The target is a cysteine proteinase inhibitor from spinach (Spinacia oleracea).

Target sequence: MRRSLALGGLEPVDPNSPKIQEVSAWAVNQYNKEQGESLKFVRALDAKKQLVNGMNYYIVLEATSDGLPSPNPYLRNNFSVKVYEQASTDTLELLEFKPLLQENARIAIPN

Starting nanobody, numbered sequentially along the chain: DVQLQASGGGSVQAGGSLRLSCVASQNISDFVVVGWYRQVPGSQRERVALIIYDKIIYAGSVEGRFTISRDNAKNSIYLQMNNLKPEDSAVYYCRAVYSRIYWGQGTQVTVSS

Every structure here is a prediction, and every statement about binding is inferred from those structures rather than measured.

## Mutant 1

Is V32S+Y53S+R95F predicted to bind worse than the starting design? Yes, far worse. In the starting nanobody, Val32 rests against the target's Ala25 and Asn29, Tyr53 against its Lys40 and Phe41, and Arg95 forms a salt bridge with its Glu22. The mutant has no reliable binding pose. Shrinking two packing side chains and removing a charge pair could each contribute.

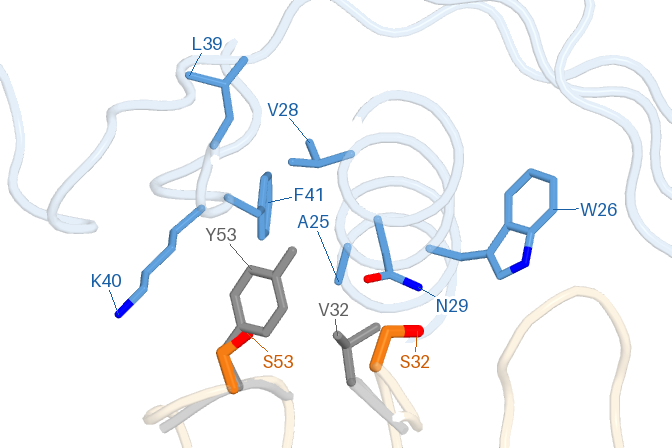
Y53S and V32S laid onto the earlier pose near target Ala25, Asn29, Lys40 and Phe41, with old side chains gray, new ones orange and target residues blue. Dashes in these pictures mark polar contacts in a single prediction; a bond that most other predictions lack is treated as absent in the text.

## Mutant 2

How does Y53H+V97L+Y98H+R100L affect the computed favourability of binding? It falls sharply. Besides Tyr53, this alters much of the binder's CDR3 loop: Val97 lies against target Glu22 and Trp26, the Tyr98 backbone hydrogen-bonds to target Trp26, and Arg100 to the backbone of target Thr89. The mutant cannot be placed with confidence, and no single substitution can be blamed.

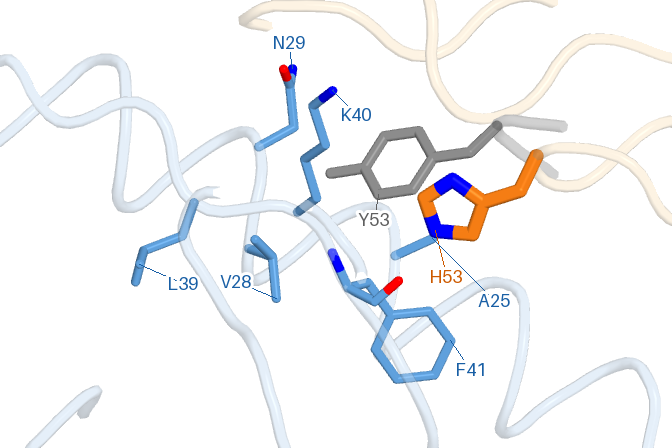
Y53H beside target Ala25, Lys40 and Phe41.

## Mutant 3

Does L50R+R95Y+R100K make the nanobody a weaker binder in the model? Yes, much weaker. Binder Leu50 only grazes target Pro18, and lysine preserves the charge at position 100, yet no dependable pose emerges. As in the first mutant, the salt bridge from binder Arg95 to target Glu22 is removed, a plausible but unisolated cause.

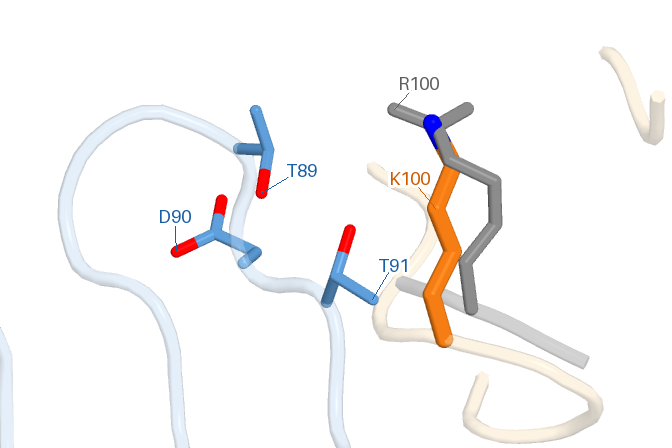
R100K beside target Thr89, Asp90 and Thr91.

## Mutant 4

What should I101Y do to the predicted strength of binding? Weaken it greatly. Binder Ile101 sits against target Asp90, and their backbones share a hydrogen bond. With tyrosine, the docking becomes uncertain. The larger ring may be hard to accommodate in this particular design, though the contacts do not show why.

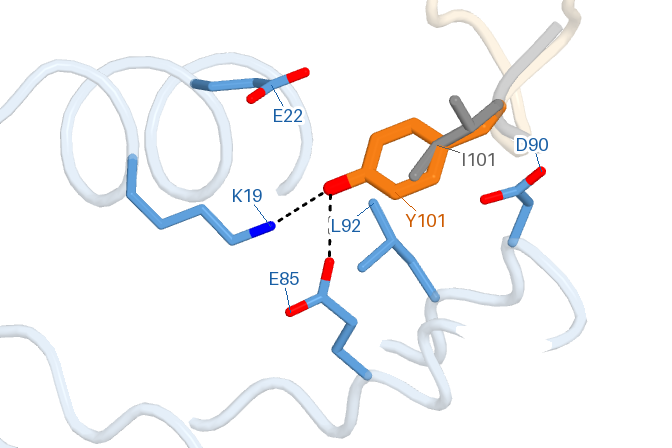
I101Y among target Lys19, Glu22, Glu85, Asp90 and Leu92.

## Mutant 5

Might V33H+Y53E+R100N be expected to bind more poorly? Yes, far poorer binding is expected. Binder Val33 packs against Glu22 on the target's helix, where histidine may be too bulky. The other two substitutions make the binder more negative, possibly unhelpful opposite several acidic residues. Without a trustworthy pose, these effects cannot be separated.

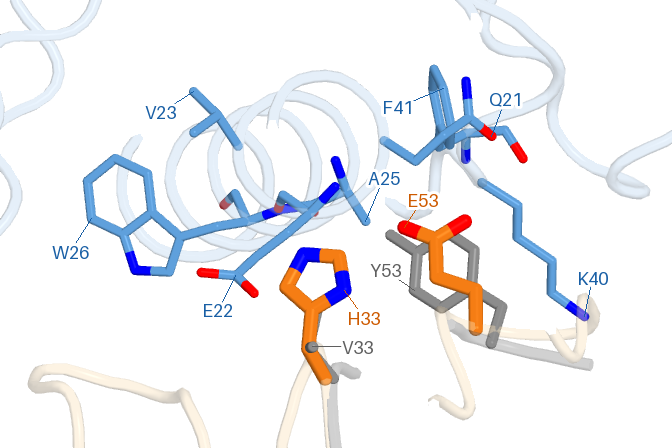
Y53E and V33H laid onto the earlier pose near target Glu22, Ala25, Lys40 and Phe41.

## Mutant 6

Is V32L worse at binding than the current lead, still the starting design, in the prediction? Yes, far worse. Binder Val32 fits against Ala25 and Asn29 on the target's helix, and leucine leaves no convincing pose. Both side chains are hydrophobic, so shape probably matters: leucine reaches farther and branches later.

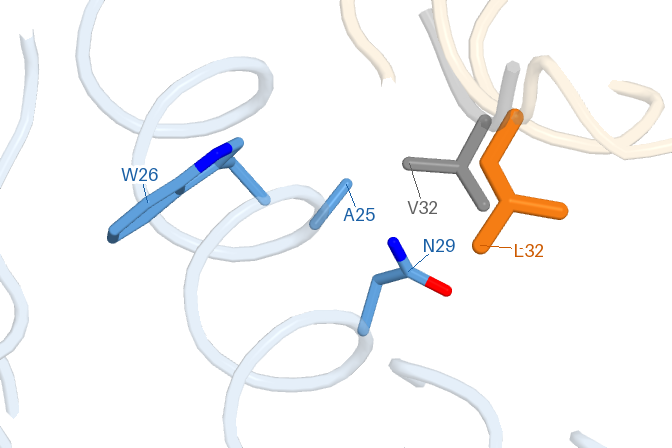
V32L beside target Ala25, Trp26 and Asn29.

## Mutant 7

How does the modelled favourability of binding respond to Y98F? It goes down, and the pose becomes unreliable. Binder Tyr98 hydrogen-bonds to target Trp26 through its backbone, which phenylalanine could also do. That contact therefore does not explain why losing the hydroxyl hurts.

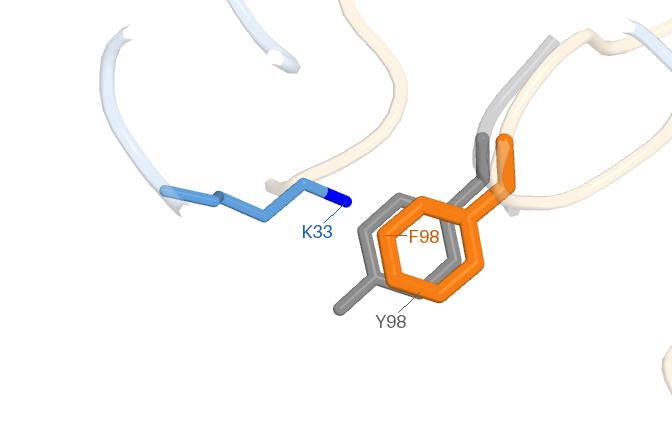
Y98F near target Lys33.

## Mutant 8

Would I101V make a weaker binder, going by the prediction? Yes, a weaker one, with no well-defined pose. Valine has the backbone needed to pair with target Asp90 but is one carbon shorter than isoleucine. It may offer too little surface to pack against that strand.

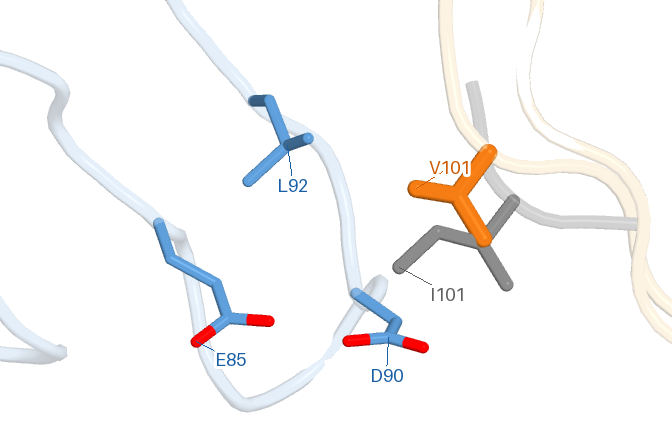
I101V beside target Glu85, Asp90 and Leu92.

## Mutant 9

What, if anything, is S99D expected to do to binding strength? Strengthen it, so this mutant becomes the current lead. Binder Ser99 has no consistent target contact, and aspartate only brushes target Trp26 and Leu92.

The larger changes are elsewhere. Binder Trp103 gains a hydrogen bond to target Asp90, Ile101 reaches target Leu92, and Lys55 trades its hydrogen bond to the backbone of target Val42 for one to Gln21. The benefit probably comes indirectly, from a shift in how the nanobody sits.

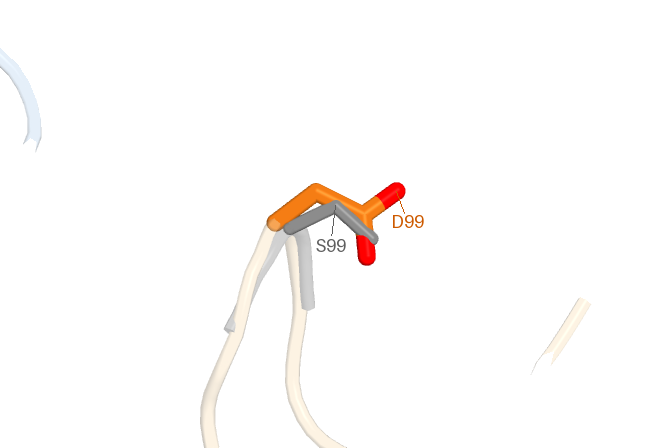
S99D, with no target residue close enough to be drawn.

## Mutant 10

Might V33I+I52R+I57L+I101K be expected to bind more poorly than the current lead? Yes, it should bind far more poorly. Binder Val33, Ile52 and Ile57 together cover target Pro18, Gln21 and Glu22, while Ile101 lies on target Asp90 and Leu92. Although the new positive charges could pair with acidic neighbours, no credible pose results. Lost nonpolar packing may outweigh any attraction.

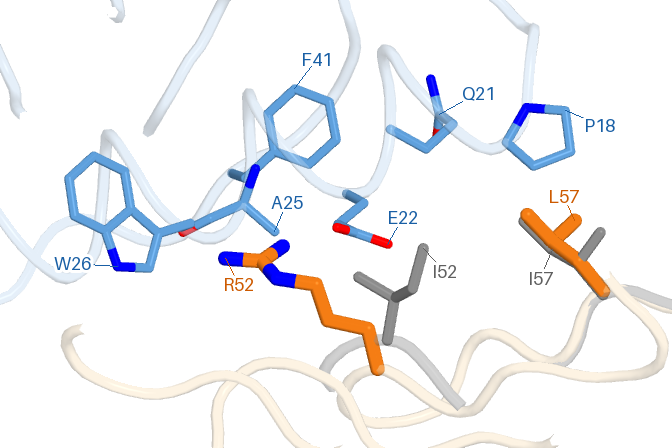
I52R and I57L laid onto the earlier pose near target Pro18, Gln21 and Glu22.

## Mutant 11

Is V32T+Y53W+Y98F a worse binder than the current lead, as modelled? Yes, worse, though it keeps a pose. Binder Thr32 touches target Trp26 and Asn29, where valine touched Ala25 and Asn29. Binder Trp53 packs on target Ala25 and Lys40, but lacks the lead's Tyr53 contact with Phe41 and hydrogen bond to the Ala25 backbone. Binder Phe98 retains the backbone bond to target Trp26. Since Y98F is also unfavourable alone in the starting design, the other two need not be responsible.

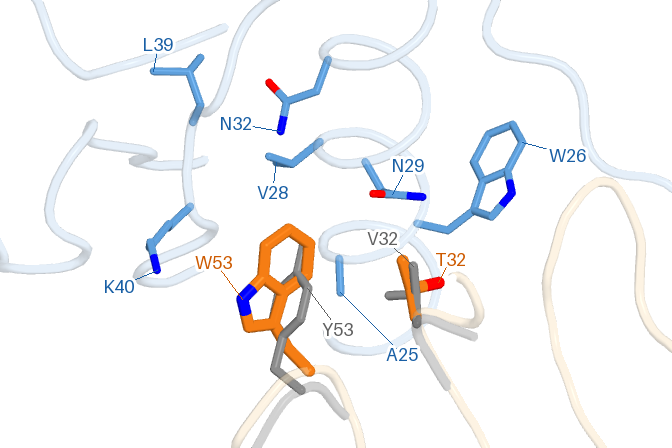
Y53W and V32T near target Ala25, Trp26, Asn29 and Lys40.

## Mutant 12

How is the predicted favourability of binding affected by I101Y, now alongside Asp99? It drops steeply again. The lead's Ile101 packs on target Asp90 and Leu92 and pairs with the Asp90 backbone, whereas the mutant has no secure pose. Asp99 is evidently not enough to accommodate the ring.

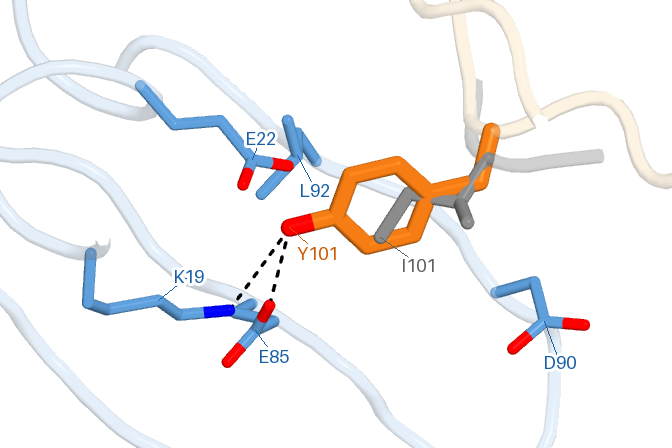
I101Y near target Lys19, Glu22, Glu85, Asp90 and Leu92.

## Mutant 13

Does I56T weaken the binder in the calculation? No, predicted binding is about the same, and the lead is unchanged. Neither residue at binder position 56 keeps steady contact with the target, which probably explains the tolerance. Binder Tyr53 gains a hydrogen bond to the backbone of target Phe41, without evident benefit.

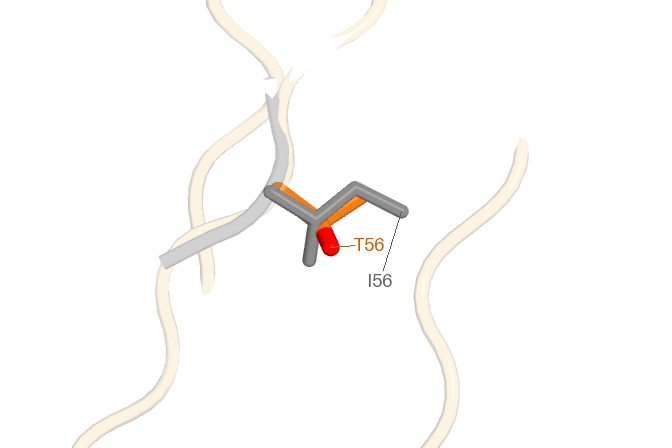
I56T, with no target residue near enough to be drawn.

## Mutant 14

What would L50W+I52N+Y53V+R100K be expected to do to binding? Weaken it severely. In the binder's CDR2, tryptophan adds bulk where Leu50 skims target Pro18 and Glu22. Asparagine replaces the nonpolar Ile52 against target Gln21 and Glu22, and valine cannot make Tyr53's side-chain hydrogen bond. The pose is unresolved, and any of these, or lysine replacing binder Arg100, might contribute.

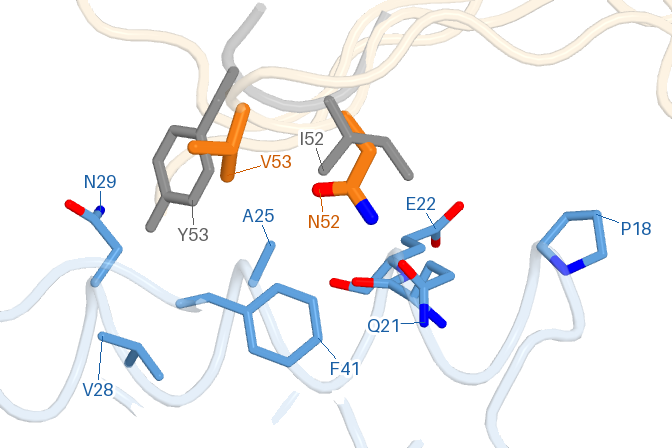
Y53V and I52N laid onto the earlier pose near target Gln21, Glu22, Ala25 and Phe41.

## Mutant 15

Might V32A+Y98L+R100N+I101F bind more poorly in the model? Yes, much more poorly, with no reliable placement. Binder Val32 and Tyr98 contact the target's helix, while Arg100 and Ile101 hold its Thr89, Asp90 and Leu92. Disturbing both patches at once may leave too little to anchor the nanobody.

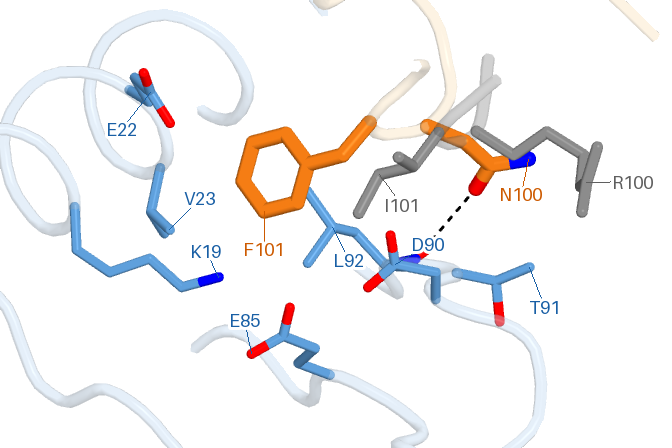
I101F and R100N near target Glu85, Asp90, Thr91 and Leu92.

## Mutant 16

Is I52Y predicted to bind worse than the current lead? Yes, far worse. Binder Ile52 nestles against target Gln21 and Glu22, and with tyrosine no clear pose is found. Together with the arginine and asparagine mutants, this suggests a site suited to a compact nonpolar side chain.

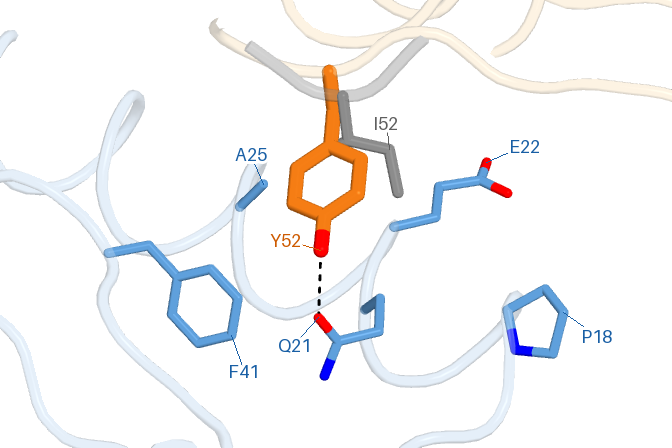
I52Y beside target Pro18, Gln21, Glu22 and Ala25.

## Mutant 17

How does F31M+V33A+I56T+D99S affect the computed favourability of binding? It goes up, and all four substitutions pass into the new lead. Binder Ala33 still packs on target Glu22, while binder Val32 gains contact with target Trp26 and Val97 with Glu22. Binder positions 31 and 56 make no lasting contact, and the restored Ser99 just grazes target Trp26.

A smaller residue at 33 may let its neighbours settle closer to the helix, but no mutant isolates it. Asp99 is dispensable in this combination.

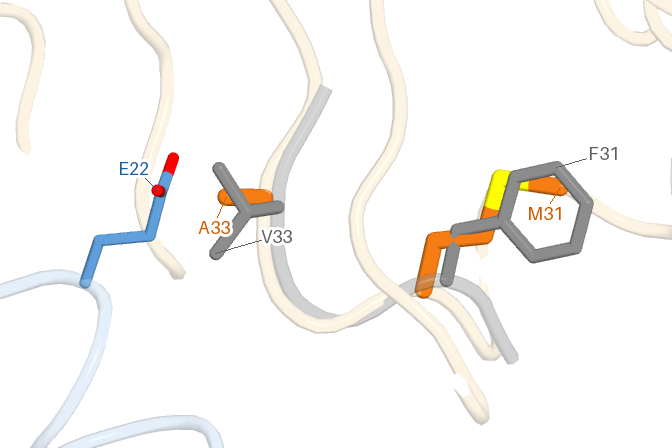
V33A and F31M, with target Glu22.

## Mutant 18

Does Y53Q+T56I+I101Y make a weaker binder in the prediction? No, a stronger one, and it becomes the lead. Binder Tyr101 keeps the backbone pairing and packing with target Asp90, adds packing on Glu85 and Leu92, and hydrogen-bonds to Glu85. A ring tipped with a hydroxyl suits this mix of nonpolar surface and carboxylate. Binder Gln53 still touches target Ala25 but gives up the bond to its backbone and the contact with Phe41. The restored Ile56 has no steady target contact.

I101Y alone is strongly unfavourable in two earlier leads, so its fit here seems to depend on other changes, perhaps Ala33 or Gln53.

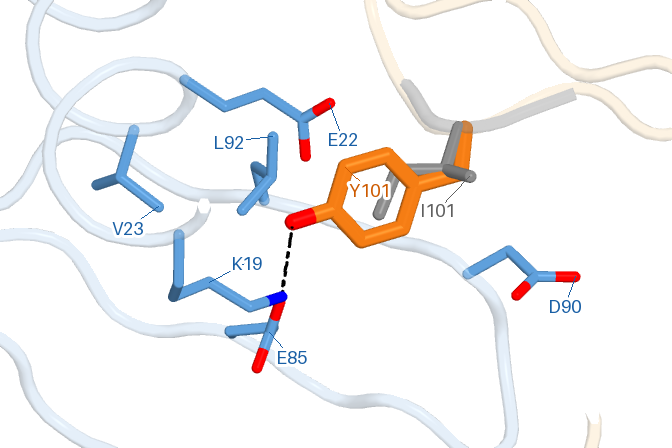
I101Y surrounded by target Lys19, Glu22, Val23, Glu85, Asp90 and Leu92.

## What the target asks of a binder

The best design overall is mutant 18, which differs from the start by F31M+V33A+Y53Q+I101Y. It is predicted to bind far better than the start, with a confidently modelled interface.

Final sequence: DVQLQASGGGSVQAGGSLRLSCVASQNISDMVAVGWYRQVPGSQRERVALIIQDKIIYAGSVEGRFTISRDNAKNSIYLQMNNLKPEDSAVYYCRAVYSRYYWGQGTQVTVSS

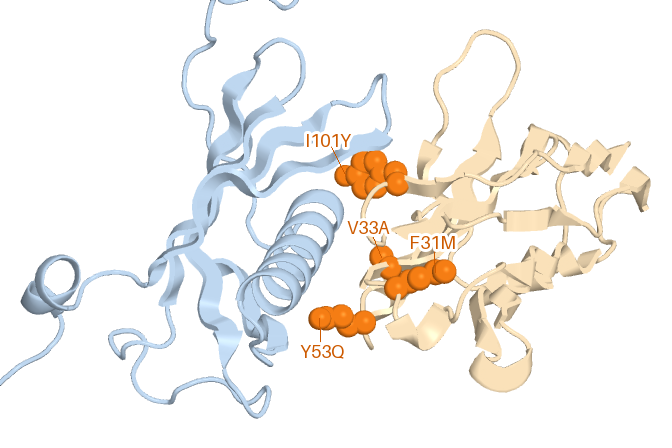
The whole final complex, with the target pale blue, the binder pale orange and side chains that differ from the start as orange spheres.

Along the target's helix, from Pro18 to Asn29, the predictions favor compact nonpolar side chains: the binder's Val32, Ala33, Ile52, Ile57 and Val97. Polar contacts accompany them, from binder Lys55 to target Gln21 and from the backbone of binder Tyr98 to target Trp26. Binder Arg95 pairs with target Glu22 despite the like charge of target Lys19 nearby, and appears worth keeping, although it is never changed alone.

At the second patch, the predictions favor hydrogen bonds from binder Arg100 to the backbone of target Thr89, and from binder Trp103 and the backbone of residue 101 to target Asp90. Tyrosine at 101 also reaches target Glu85 and Leu92, but is favored only in the final combination. Binder position 53 can do without an aromatic ring there, and positions 56 and 99 allow some variation.

The predictions argue against leucine at binder position 32, tyrosine at 52, phenylalanine at 98 and valine at 101. They also disfavor most attempts to replace several contact residues together, and they show that a substitution's value can depend on the design that carries it.